# A helical minibinder against pyruvate carboxylase subunit B

The target was pyruvate carboxylase subunit B from Geoglobus acetivorans, or possibly a single domain of it. Its site was a helical surface with an acidic patch, a largely nonpolar middle and a cluster of arginines.

Target sequence: MSVYHDLKKSLEKYFEDVREGGFSYKRIEWELDNLIYPYIGNFLATGDISRDEARELFRYCEERLKEFREDL

Starting binder, 83 residues: SEEARRELEAMMRAARDLAEEIKTLKENGEYEKAEKALSNFLSQARAVILFFFLGDDDGGEYDDDIKALFKIINALKSMVPSN

Co-folded model of the target and the binder:
Amino acid sequence: MSVYHDLKKSLEKYFEDVREGGFSYKRIEWELDNLIYPYIGNFLATGDISRDEARELFRYCEERLKEFREDL
Amino acid sequence: SEEARRELEAMMRAARDLAEEIKTLKENGEYEKAEKALSNFLSQARAVILFFFLGDDDGGEYDDDIKALFKIINALKSMVPSN
């Protein structure tokens, strides 16, 4: 079981929870900025995930964030 | 690319300046201002992070610098615990 797969599973659960909870785009964006991206970056900085793995996690988060964007 | 390097270096300077600002704000008891200053910086840092990882320029020779940025970010967060 890799650190990357653990992180990916956690992110999948996070986005499932915020969708069920009806969180706003701005709240999710704040959590990415302040909590999630620093958390991912810490594992990159310690060497527990590779640059390519971090790229995939950041891409996943950004694509999921777009799903909460209002059509306005 | 030269633009990517310049943006990363500017972000690193801003992070060091922010560390001093947070220290001063905490010494003055202005913890809410310190939290907001950190949050504003992290919002700007997200754009640099996304440019580095998801942009056209891979920036591979700056891997040590981006890792250092994350180390500084997490150090800054430890200075300003939220909730």

All structures and changes in binding described here were computed, and none was measured. Each mutant was made from, and compared with, the best design at that point, which I call the baseline.

At the start, binder helix 2 ran from the target's acidic Glu29 and Asp33 past its Phe58 to its Arg51. A binder loop lay beside that arginine, and helix 3 returned over target Ala45, Leu44 and Pro38.

## Helix 1 and the Pro38 edge

The Met11→Ile mutant was predicted to bind the target more avidly than the starting design, and it became the baseline. Neither residue at this helix 1 position kept contact with the target, so the interface did not explain the gain. The more rigid isoleucine may have suited the binder's own packing.

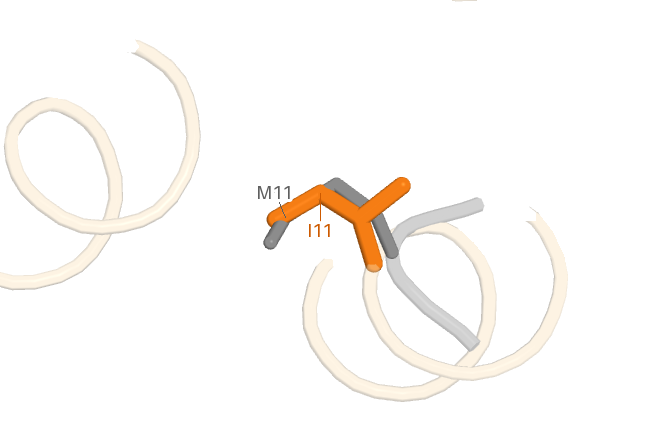
Met11→Ile, with the old side chain gray and the new one orange; target residues, blue in close-ups, are too distant to appear here. Here and below, any dashes link polar atoms that lie close in one sampled model; a bond that most other predictions lack is treated as absent in the text.

For Lys77→Gln, in helix 3, the computed binding was essentially unaltered, and lysine stayed. Glutamine kept both the hydrogen bond to the target's Asn34 backbone and the contact with its Pro38, suggesting that neither needed a charge. Binder Asn74 lost its hydrogen bond to the Pro38 backbone at no evident cost.

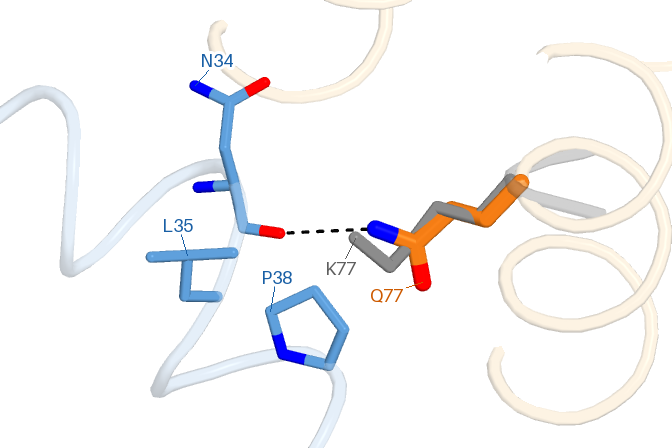
Lys77→Gln beside target Asn34, Leu35 and Pro38.

## Helix 2 and the acidic patch

With Ser43→Arg, Gln44→Glu and Ala47→Lys in helix 2, plus Pro81→Ala in helix 3, the complex was expected to form more readily, and all four were carried forward. Ser43 had only grazed target Asp33, whereas arginine lay against Glu29 and Asp33 and formed salt bridges with both. The other three positions had no lasting target contact before or after. Charge pairing is an attractive explanation, but removing a proline could also have steadied helix 3, and no mutant separated these effects.

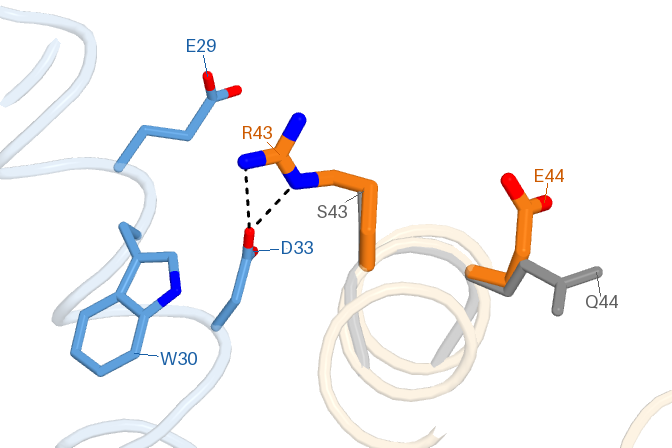
Ser43→Arg and Gln44→Glu with target Glu29, Trp30 and Asp33.

The mutant combining Ser39→Ile, Leu42→Phe and Arg46→Val in helix 2 with Asn74→Gln in helix 3 behaved in the model as a severely compromised binder and was dropped. In the baseline, Ser39 hydrogen-bonded to target Trp30 and Asn34, Leu42 rested on Asn34, Arg46 paired with target Glu29, Asp33 and Glu62, and Asn74 bonded to the target's Pro38 backbone. The mutant could not be placed reliably on the target, so there were no new contacts to read. Its greasier side chains may have been a poor match for this polar surface.

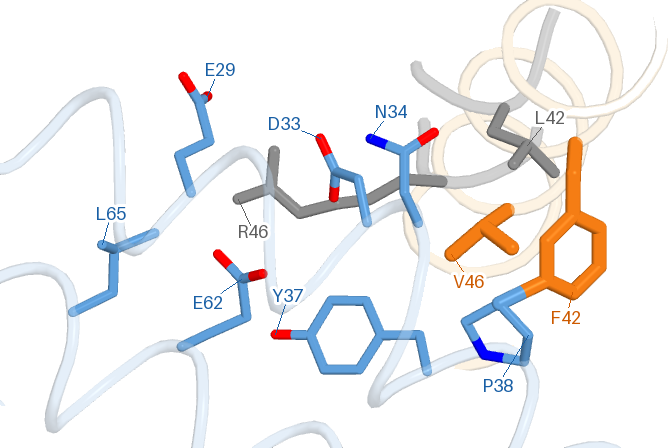
Arg46→Val and Leu42→Phe with target residues including Glu29, Asp33, Asn34 and Glu62.

A mutant carrying Ser39→Asn, Leu42→Met and Leu54→Phe in helix 2 and Ile73→His in helix 3 was predicted to bind far less avidly than the baseline, and was not kept. Asn39 touched target Trp30 and Asn34 without serine's hydrogen bonds, while Met42 still met Asn34. Leu54 had lain on target Arg59 and Glu62; phenylalanine lay on Arg55, Phe58 and Arg59. His73 scarcely reached target Pro38, where isoleucine had packed. Elsewhere, binder Phe53 and Lys67 came off target Leu44, although binder Asp58 gained a salt bridge to Arg55. The lost hydrogen bonds and looser packing could both have contributed.

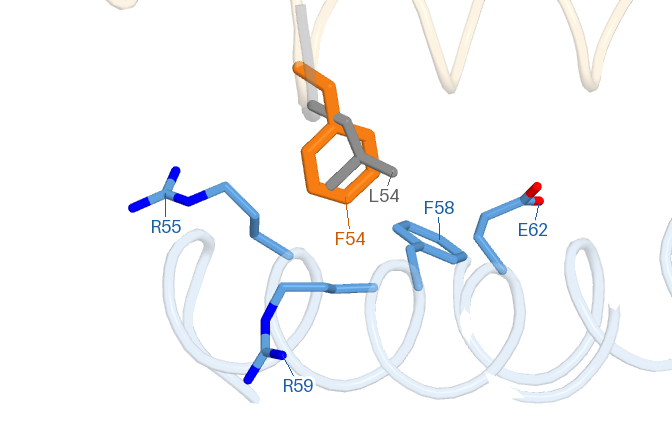
Leu54→Phe among target Arg55, Phe58, Arg59 and Glu62.

The Arg46→Tyr mutant was expected to bind much less avidly than the baseline, so arginine stayed. Tyrosine packed against target Asp33, Tyr37 and Pro38 but could not replace the salt bridges. Neighbouring binder Arg43 also lost its packing on the acidic patch and its salt bridge to Asp33, which suggested that the bulky ring disturbed more than its own position.

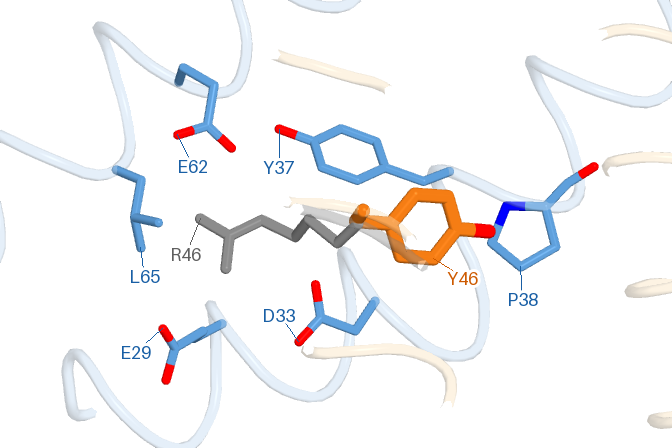
Arg46→Tyr with target residues including Asp33, Tyr37, Pro38 and Glu62.

## Helix 3 and the periphery

Computed binding for Lys71→Arg, in helix 3, was about the same, and the baseline stood. Lysine had rested on target Ala45, which arginine only brushed, so that small contact probably mattered little.

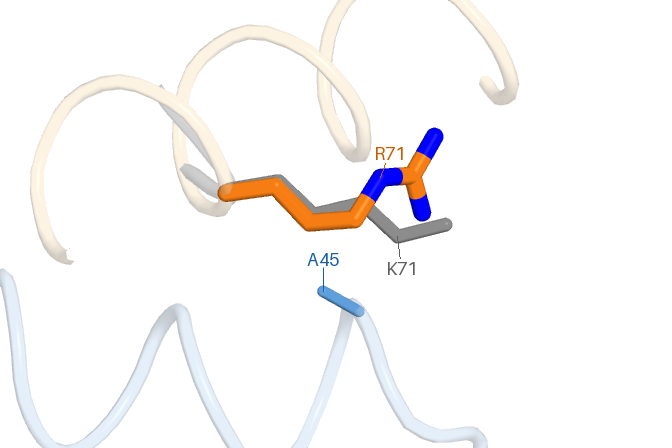
Lys71→Arg next to target Ala45.

When Lys77→Gln was tried on the present baseline, the complex was predicted to form about as readily, and lysine again stayed. As before, glutamine preserved the contacts with target Asn34 and Pro38, while binder Asn74 lost its hydrogen bond to the target backbone.

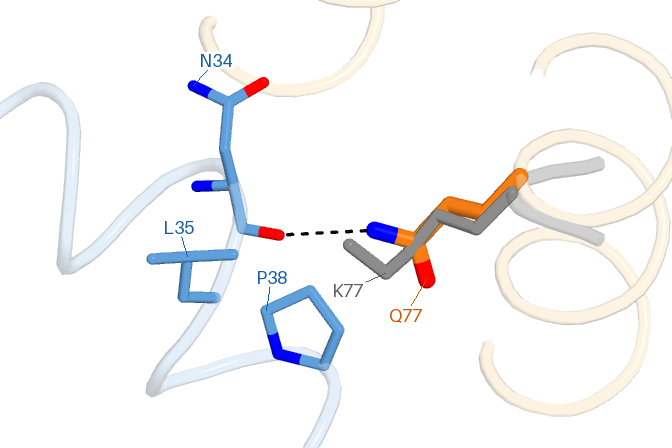
Lys77→Gln with target Asn34, Leu35 and Pro38.

The loop mutant Gly59→Ser was modelled as a binder equivalent to the baseline and was not retained. Glycine had made only glancing contact with target Arg51, and serine made none that persisted, so little was at stake.

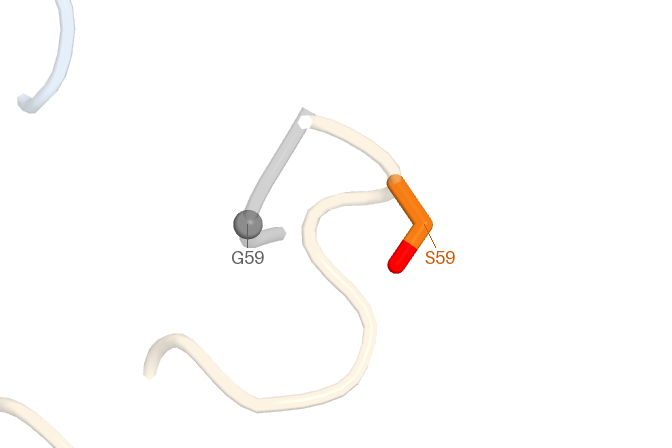
Gly59→Ser, with the old binder laid onto the new pose and no target residue near enough to draw.

The Thr24→Arg mutant was likely, by the calculation, to bind about as well as the baseline, and threonine stayed. Neither side chain engaged the target from this helix 1 position, leaving the added charge without a partner across the interface.

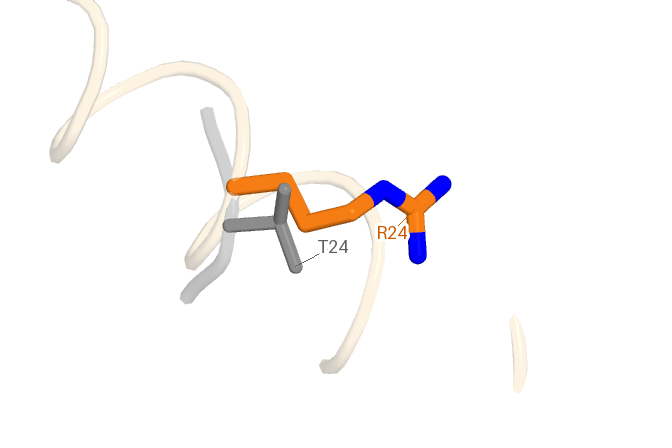
Thr24→Arg, with no target residue close enough to show.

## The charged patches and their surroundings

The Arg46→Ser mutant, in helix 2, was predicted to bind much as the baseline did, and was not adopted. Serine traded arginine's salt bridges to target Glu29, Asp33 and Glu62 for a hydrogen bond to Asp33. Meanwhile binder Leu50 gained packing on target Tyr37 and Phe58, and binder Asp57 paired with target Arg51, perhaps in compensation. Lost Arg46 salt bridges alone therefore could not account for the tyrosine result. A small polar residue seemed to fit where a large ring did not.

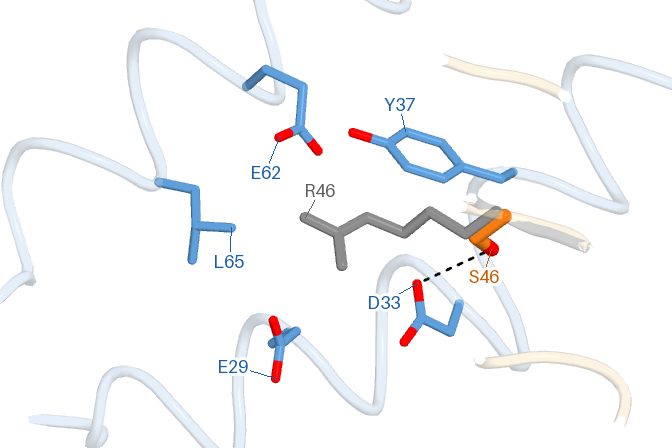
Arg46→Ser with target Glu29, Asp33, Tyr37, Glu62 and Leu65.

For the loop mutation Asp58→Gln, computed binding was effectively unchanged, and aspartate stayed. In this baseline Asp58 formed a salt bridge with target Arg51, which gave way to a backbone hydrogen bond in the mutant. Binder Asp63 also paired with Arg51, which may have made the loop's charge dispensable.

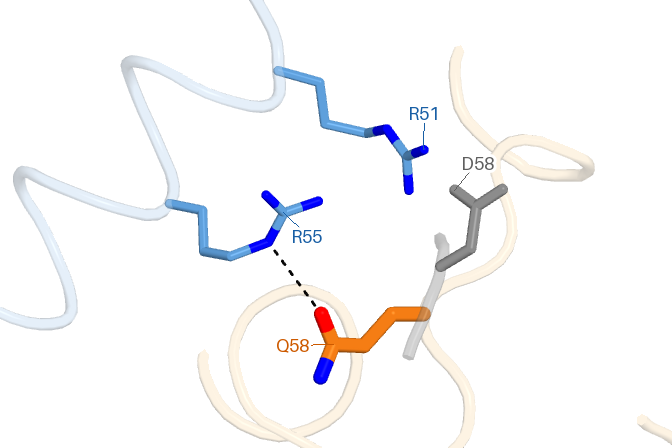
Asp58→Gln near target Arg51 and Arg55.

With Ala4→Leu in helix 1, the complex was expected to form more readily, and this mutant became the baseline. Neither residue had a steady contact with the target. Elsewhere, binder Phe52 gained packing on target Arg51, and binder Arg46 lost its packing on target Asp33. Leucine may have adjusted how the helices sat together, but the contacts gave no direct explanation.

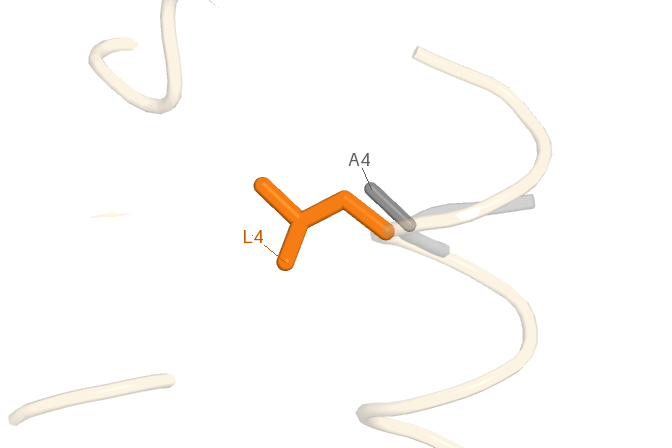
Ala4→Leu, with no target residue within drawing distance.

The mutant with Ser39→Tyr and Leu42→Thr in helix 2 and Asn74→Phe and Lys77→Asn in helix 3 behaved computationally as a far poorer binder and was discarded. Tyr39 leaned on target Trp30 but lost serine's hydrogen bonds, while Thr42 hydrogen-bonded to target Asn34 where leucine had packed. Phe74 and Asn77 gave up the hydrogen bonds to the target backbone and made little or no contact. Binder Arg43 also lost packing on target Glu29 and Asp33. This end of the interface seemed to have loosened, though no single mutation could be blamed.

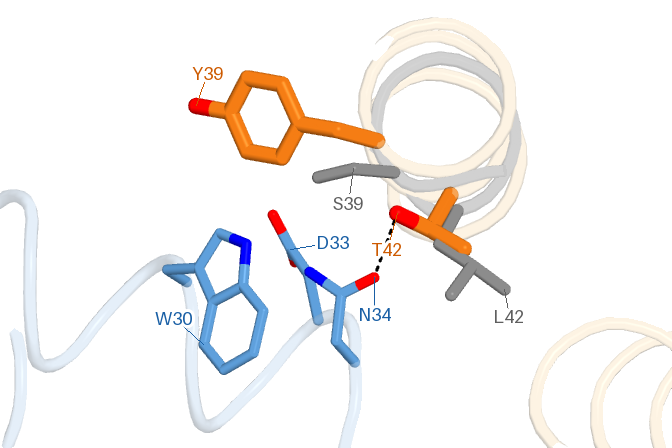
Ser39→Tyr and Leu42→Thr beside target Trp30, Asp33 and Asn34.

## The Arg51 edge and helix 1

The Gly60→Ser mutant was predicted to bind about as well as the baseline, and glycine stayed. Both residues merely skimmed target Arg51 from the loop, and the hydroxyl found no new partner there.

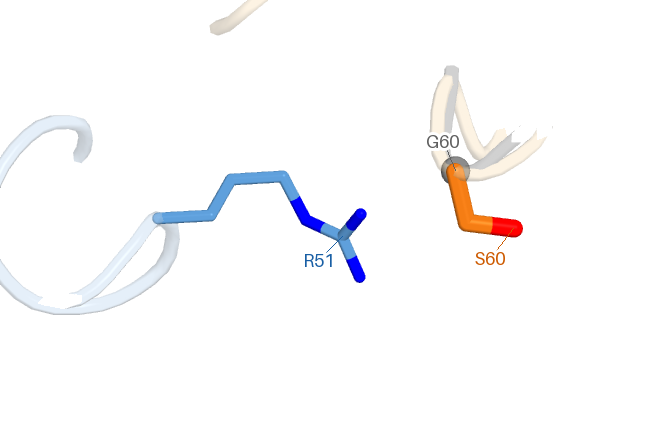
Gly60→Ser near target Arg51.

The Phe52→Trp mutant, in helix 2, was expected to bind less avidly than the baseline and was rejected. Both rings lay against target Arg51, so the contacts did not explain the loss. Aromatic faces generally suit arginine, but the larger indole may have fitted this spot less comfortably.

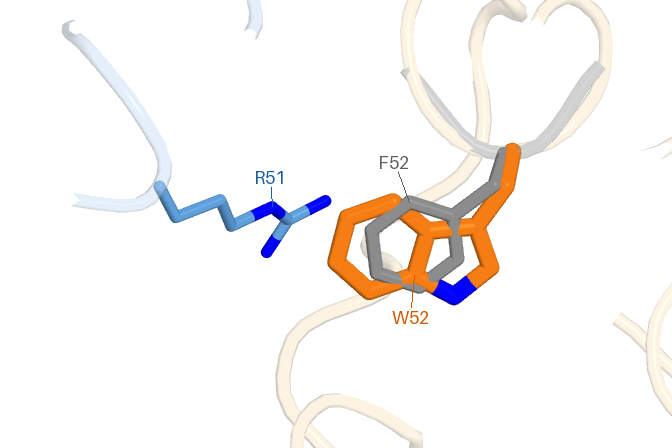
Phe52→Trp against target Arg51.

Computed binding for Glu20→Ala was about level with the baseline, which was retained. This helix 1 position had no sustained target contact with either residue, consistent with its charge mattering little.

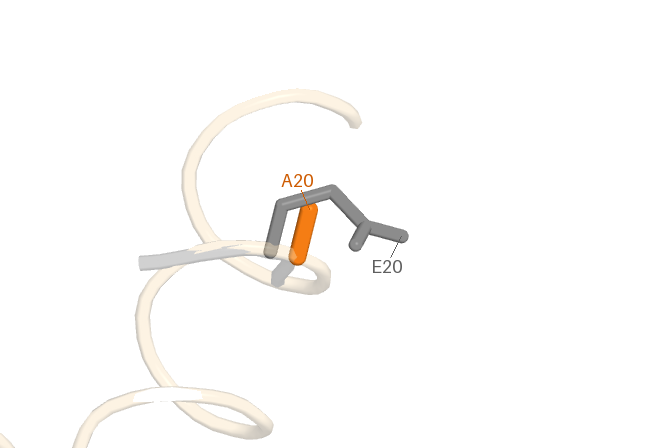
Glu20→Ala, with no target residue near enough to appear.

When Gly59→Ser was repeated on the baseline containing Leu4, the complex was predicted to form about as readily, and glycine stayed. Both loop residues only brushed target Arg51. Binder Asp57 gained a backbone hydrogen bond to that arginine and binder Asp58 a salt bridge to target Arg55, without apparent benefit.

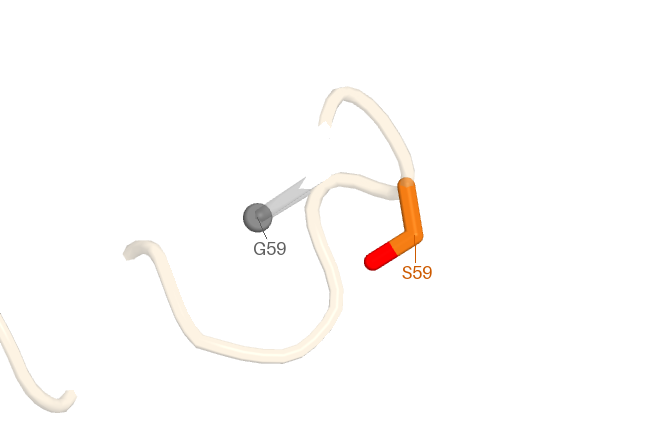
Gly59→Ser, with the old binder superposed on the new pose and no target residue close enough to draw.

## The whole interface

The best design carried Ala4→Leu, Met11→Ile, Ser43→Arg, Gln44→Glu, Ala47→Lys and Pro81→Ala. It was predicted to bind far better than the start, with a confidently modelled interface.

Final sequence: SEELRRELEAIMRAARDLAEEIKTLKENGEYEKAEKALSNFLREARKVILFFFLGDDDGGEYDDDIKALFKIINALKSMVASN

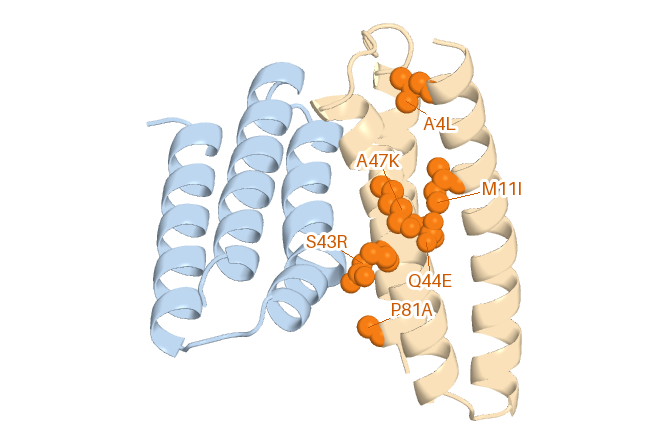
The final complex, with the target pale blue, the binder pale orange and side chains that differ from the start as orange spheres.

The predictions favored a binder offering arginine at position 43 to the target's acidic patch, though that mutation was never tested alone, and either arginine or serine at 46. Binder Ile49, Phe53 and Phe70, never varied, covered target Phe58 with nonpolar side chains, and Ile73 sat on target Pro38. At target Arg51, binder Phe52 was preferred to tryptophan, with Asp63 supplying a countercharge. Binder Ser39, Asn74 and Lys77 provided hydrogen bonds around target Trp30, Asn34 and Pro38, and glutamine served about equally at 77. Away from the interface, the predictions favored aliphatic Leu4 and Ile11, while the loop mutations made little difference.

They argued against tyrosine at binder position 46, tryptophan at 52, and combined changes that replaced Ser39 and Leu42. Every such combination was predicted to bind far more weakly, so keeping the small hydroxyl and the leucine beside target Asn34 is the cautious choice.